# Fitting a helical minibinder to a DUF3887 protein

How can a binder cover exposed hydrophobic side chains while accommodating the polar groups among them? That was the problem on the DUF3887 domain-containing protein from Thermaceae, whose helix-and-strand site mixed alanine, leucine, valine and phenylalanine with glutamine, threonine and glutamate.

Target sequence: MEKLKALGLALLLLAGGAWAQSLVEVTAVAAIASSLDPAVRLPSGSYKARTPEPLLQRFPEAREYALEAFAAKGIASRLHAAFVQQVLTAFAAAGYFVESQEEKVVEGEVRTKYLLKDSLGRPALLLVVRKGEELVYGFGKRR

Starting binder: NEDDFESEEEMIREADRAFLQLFIQLRRLMANADGATRALITRVVAEMKKGAIALARAANDEEIKRVIRLYRRLLRLIQ

The two are predicted to dock like this:
Amino acid sequence: MEKLKALGLALLLLAGGAWAQSLVEVTAVAAIASSLDPAVRLPSGSYKARTPEPLLQRFPEAREYALEAFAAKGIASRLHAAFVQQVLTAFAAAGYFVESQEEKVVEGEVRTKYLLKDSLGRPALLLVVRKGEELVYGFGKRR
Amino acid sequence: NEDDFESEEEMIREADRAFLQLFIQLRRLMANADGATRALITRVVAEMKKGAIALARAANDEEIKRVIRLYRRLLRLIQ
């Protein structure tokens, strides 16, 4: 009985450890605007990811872009759709409009790629990954 | 007109569908935009931002439906 209880606790700790692996690591300071285009004013709850690499692993085509990544903090999963709408309007206000959308579900992750065009017709990307309570998004700007 | 929805999830899906359709229509409108059309696009984007904030704050089904109606009105305005 004691060893079975210890095994059960160990399994819970392993499950908790796997759950604790975030999609990205973020800075402690809220991100207010994109560094790639400061006209993009980010919604409240956005924090810059330390590296865009987790997004590049999920969207390898984004390697052709200058990419920055953000995580939404303090946004419950039921509100993720509304948060993505706020992100999209921030890009539209800066002159980036959606040309097309592609969405896939891979291993419980919802991965969405928005192909954007700016006012000069230049391509850009908005990448979104949602998993459980986590939401990560990225802005890719073509050189 | 209000639609009959069976769940909050169904309402959120409709809000998302209408929102995406707005972006598709705005992209088409931007392709040939003069100054007046760009001003219209700016006003519509501002209303869409208000809609997204309202959706995030919605406390009941009626507030979600108001956002859906807003997006549908904006679609009619720009089609």

All structures and binding effects here were computed, and only experiments could confirm them. Each round modified the parent sequence, meaning the best design so far. Residues discussed below belong to the binder up to number 79 and to the target above it.

## 1. Y71->S

Predicted affinity fell sharply with Y71->S in binder helix 3. The tyrosine had both lain against target Q85 and hydrogen-bonded to it. Serine kept a hydroxyl but probably lacked the reach, although the variant could not be placed reliably enough to check.

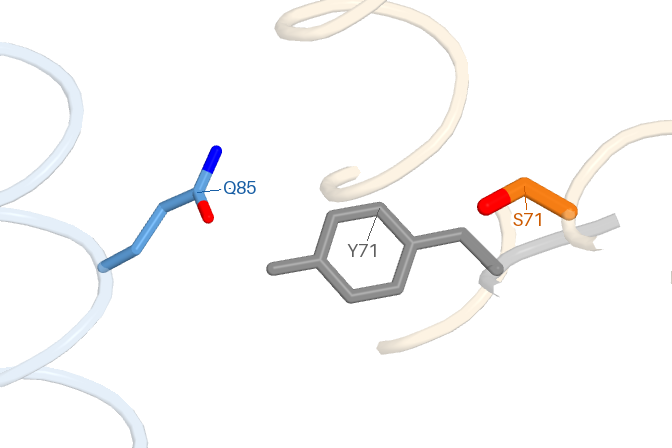
Y71->S near target Q85, superimposed on the parent's pose, with the old side chain gray, the new one orange and the target blue. These views use one predicted model apiece and draw its polar contacts as dashes; the text counts only contacts that most of the models share.

## 2. A15->G + L55->Y

The pair A15->G + L55->Y underperformed in silico. In the parent, A15 on helix 1 had grazed target Q85, and L55 on helix 2 had rested on A82. The variant's binding geometry was uncertain. Glycine may have loosened the helix, or tyrosine crowded the interface, but their effects could not be separated.

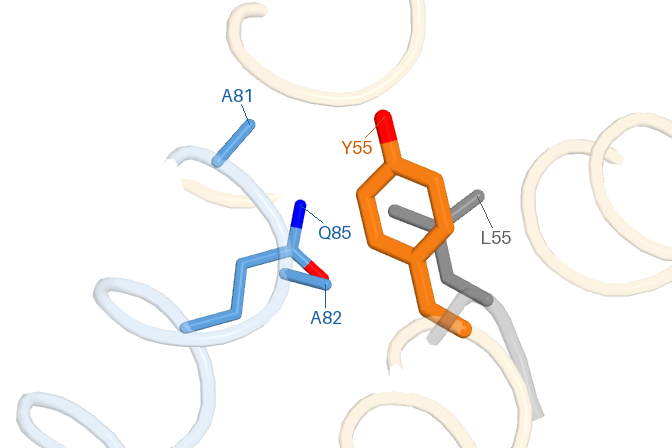
L55->Y beside target A81, A82 and Q85.

## 3. Y71->Q

Y71->Q was disfavored by the calculation, though less severely than serine. Glutamine could in principle hydrogen-bond to target Q85, but no dependable complex emerged. Both results suggested that the broad, rigid tyrosine ring supplied something polarity alone could not.

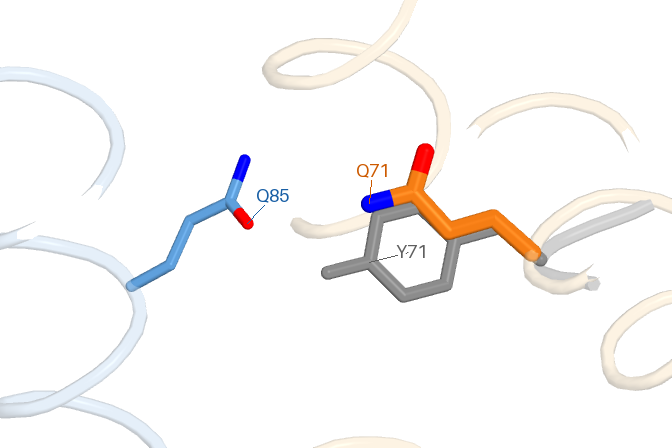
Y71->Q next to target Q85.

## 4. V45->L + Y71->F

V45->L + Y71->F brought a large predicted loss. V45 on helix 2 had fitted against target A92, A93 and F97, where leucine may have been too long. Phenylalanine lacked the hydroxyl that bonded to Q85. With no trustworthy model of the complex, either substitution could have been responsible.

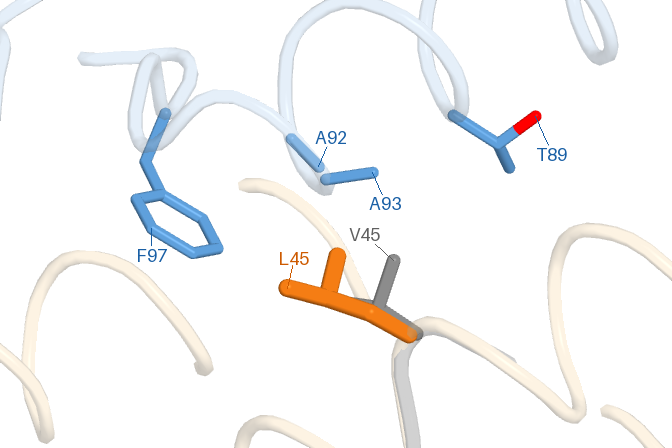
V45->L overlaid on the parent's pose, with target T89, A92, A93 and F97.

## 5. K49->H

With K49->H in helix 2, the modelled interface improved. Lysine had simply leaned on target T89, whereas histidine kept that contact and added a hydrogen bond. Its compact polar ring plausibly suited threonine's mix of methyl and hydroxyl groups. This variant became the parent sequence.

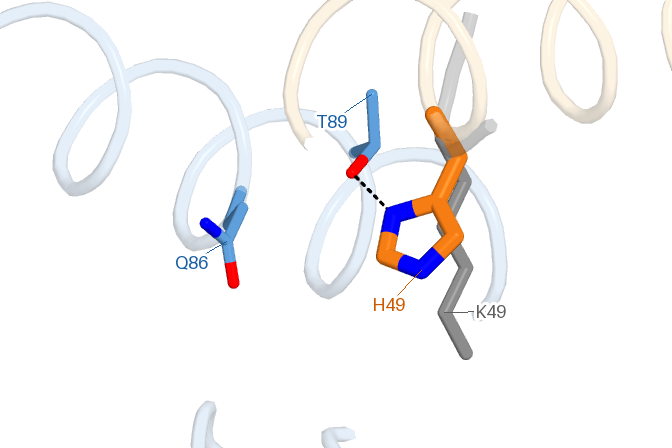
K49->H with target Q86 and T89.

## 6. F23->L

F23->L in helix 1 raised predicted affinity substantially and was carried forward. Phenylalanine had spanned target L88, T89, A92, F97 and V98, while leucine engaged only L88 and V98. Relative to the parent's model, binder V45 traded F97 for A93, and binder L20 lost contact with Y114.

The reduced contact did not itself explain the gain. One possibility was that the smaller side chain let the surrounding helices settle more comfortably on the target.

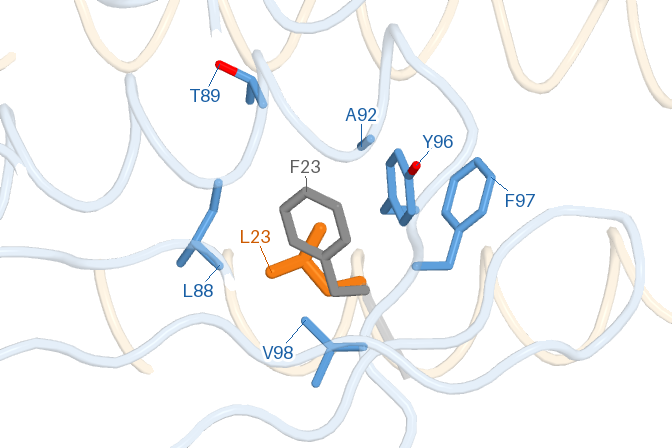
F23->L among target L88, T89, A92, F97 and V98.

## 7. F19->W + H49->Y

The calculation strongly disfavored F19->W + H49->Y. Tryptophan in helix 1 retained phenylalanine's contacts with target Q85, L88 and T89 and added a hydrogen bond to T89. Tyrosine touched T89 and A90 but lost histidine's hydrogen bond. Enlarging both rings around the same threonine may have strained the fit, though neither could be blamed individually.

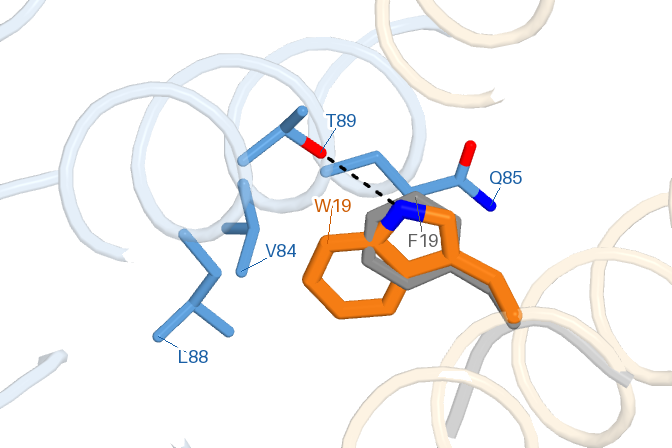
F19->W against target V84, Q85, L88 and T89.

## 8. H49->I

H49->I underperformed badly in silico. Isoleucine's side chain could not reproduce the hydrogen bond to target T89, and its branched shape differed from the flat ring. The binder's placement was too doubtful to show which difference mattered.

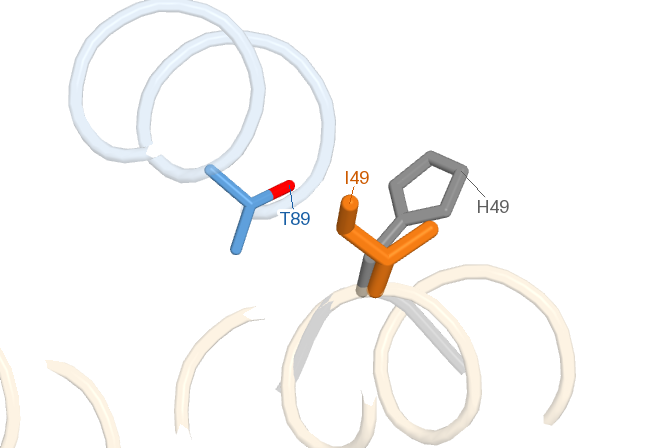
H49->I near target T89, mapped onto the parent's pose.

## 9. D16->L + H49->Q

The modelled interface deteriorated markedly with D16->L + H49->Q. Aspartate in helix 1 had hydrogen-bonded to target Q85, which leucine only brushed. Glutamine stayed against T89 without bonding to it. Lost polar pairing was a plausible cause, but the cost could not be assigned to either position.

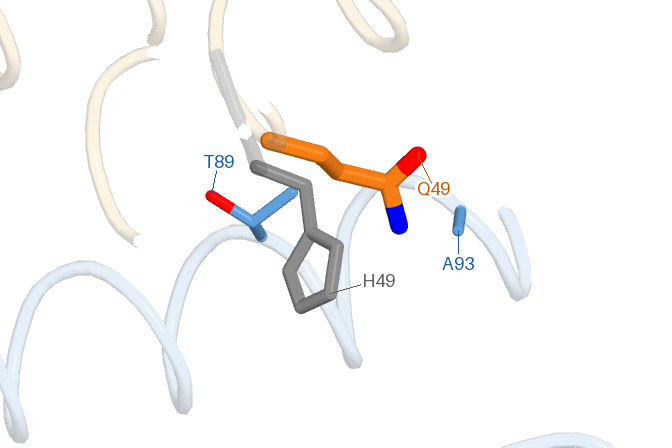
H49->Q alongside target T89 and A93.

## 10. I53->S

I53->S in helix 2 left predicted affinity about level and was not kept. Both side chains only skimmed target Q86, consistent with a tolerant edge position. Target T89 also lost its contact with binder F19 and its hydrogen bond to H49, suggesting that this bond alone did not explain histidine's advantage.

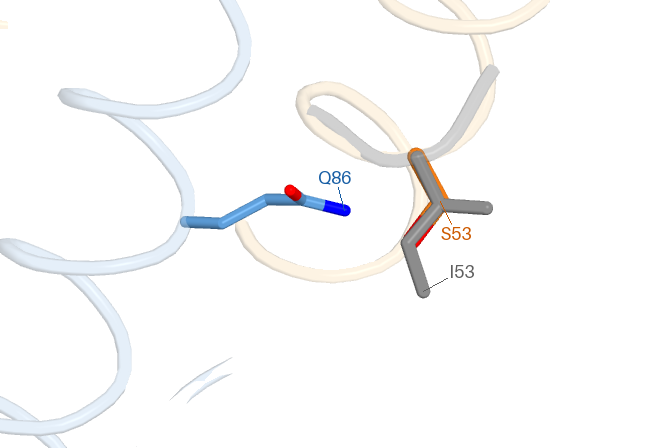
I53->S beside target Q86.

## 11. L55->V

A steep predicted loss followed L55->V. The shorter valine hardly reached target A82, which leucine had covered. Binder Y71 also stopped packing against Q85, and binder R27 lost its salt bridge to E99. Leucine's reach may therefore have helped seat the binder well beyond its own contact.

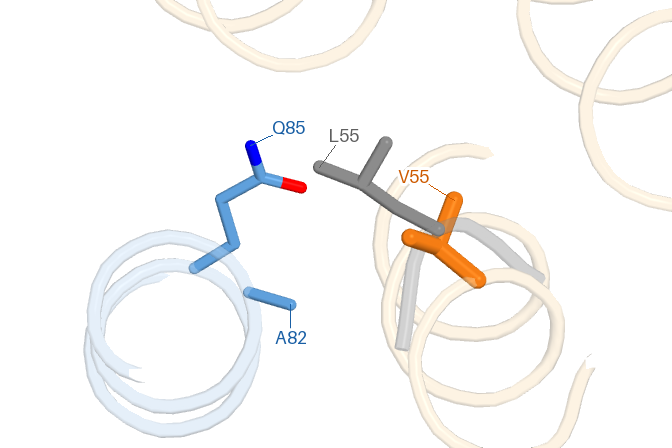
L55->V facing target A82 and Q85.

## 12. M48->I

M48->I in helix 2 was essentially neutral in silico, so the parent sequence stayed. Neither residue made more than glancing contact with target T89. Binder I24 gained contact with V98, while the F19 contact and H49 hydrogen bond to T89 again disappeared without an evident net cost.

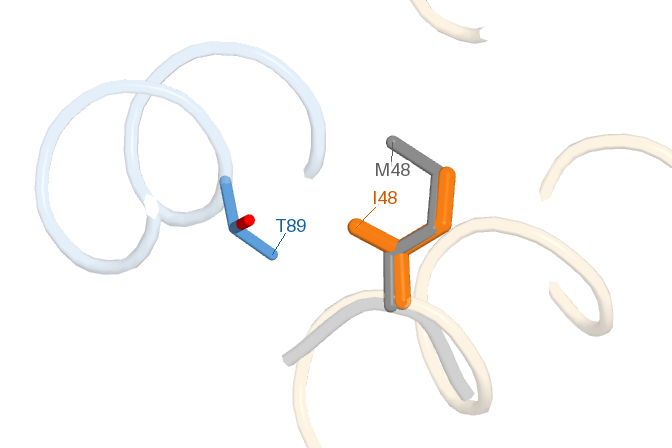
M48->I near target T89.

## 13. L26->K

L26->K in helix 1 sent predicted affinity far below the parent's. Leucine had joined binder M30 and I41 around target F97. The variant's geometry was unresolved, but a charge would be expected to sit poorly in that hydrophobic cluster.

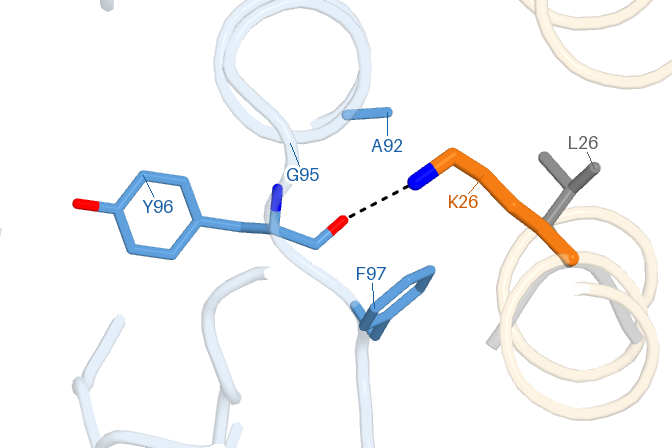
L26->K with target A92, G95, Y96 and F97.

## 14. A52->Q

A52->Q in helix 2 was heavily disfavored by the calculation. Alanine's methyl group had nestled against target Q85 and Q86. There was probably no room for glutamine, however compatible its chemistry, although no convincing bound arrangement was available to confirm this.

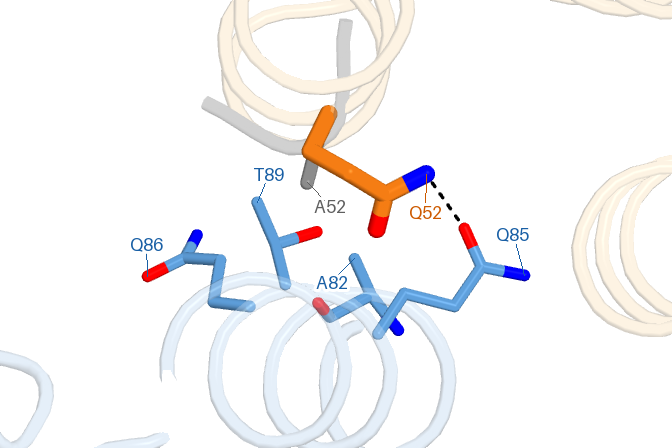
A52->Q amid target A82, Q85, Q86 and T89.

## 15. I24->L + R27->G

I24->L + R27->G in helix 1 outperformed the parent in silico, and both were retained. Isoleucine had grazed target V98, and leucine extended that light contact to E99 and S100. Arginine had lain against F97, V98 and K117 and formed a salt bridge with E99, whereas glycine scarcely met F97 and V98.

These contacts offered no clear reason for the gain. Removing a bulky positive group near target K117 might have helped, but neither substitution was tested alone.

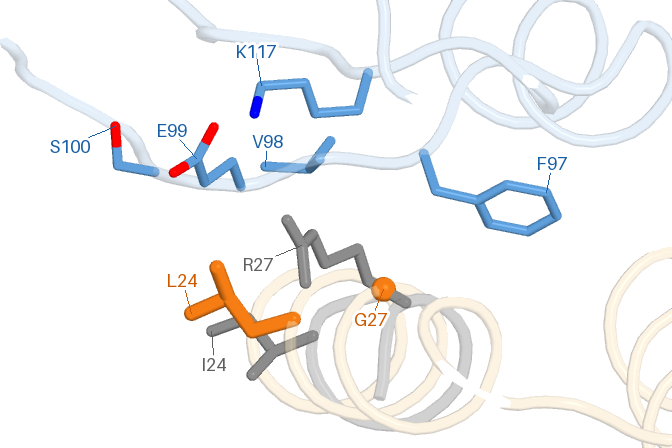
I24->L + R27->G opposite target F97, V98, E99, S100 and K117.

## 16. L26->K

On the updated parent, L26->K again produced a large predicted loss. Lysine left target F97, touched A92 and hydrogen-bonded to the Y96 backbone. Binder M30 and I41 also came away from F97, suggesting that the new bond could not compensate for disrupting the hydrophobic cluster.

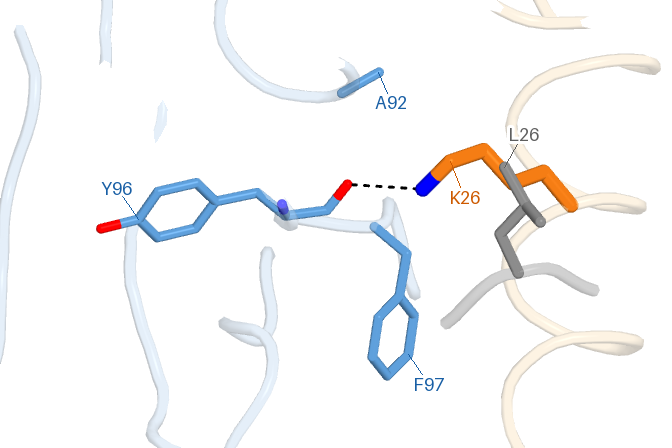
L26->K beside target A92, Y96 and F97.

## What the predictions favored

The best design came from round 15 and carried F23->L + I24->L + R27->G + K49->H. It far outperformed the start in silico, with a confidently modelled interface.

Final binder: NEDDFESEEEMIREADRAFLQLLLQLGRLMANADGATRALITRVVAEMHKGAIALARAANDEEIKRVIRLYRRLLRLIQ

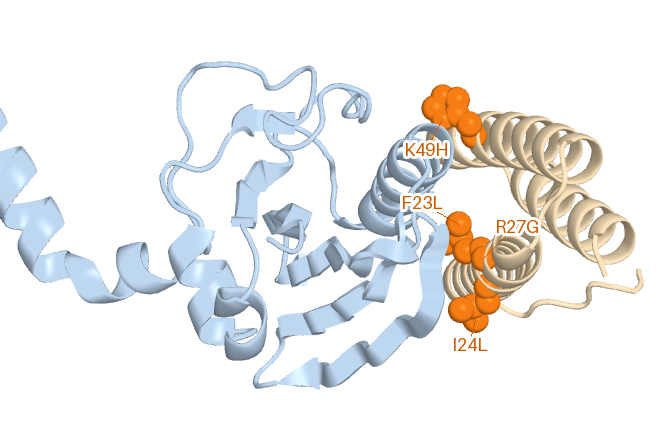
The final complex, with the target pale blue, the binder pale orange and side chains that differ from the start as orange spheres.

Along the target helix, the predictions favored surrounding Q85 with hydrogen-bonding partners at binder D16 and Y71, an aromatic ring at F19 and a small residue at A52. They preferred leucine at 55 against A82 and histidine at 49 against T89, while compact V45 covered A92 and A93.

Toward the strands, they favored hydrophobic L26, M30 and I41 around target F97, and leucine over phenylalanine at 23 against L88 and V98. Binder L20 contacted Q101 but, like M30 and I41, was never varied. Positions 48 and 53 tolerated the substitutions tried, and the salt bridge to E99 appeared dispensable.

The calculations argued against lysine at 26, added bulk at 52, a shorter side chain at 55, isoleucine at 49 and smaller polar replacements for Y71.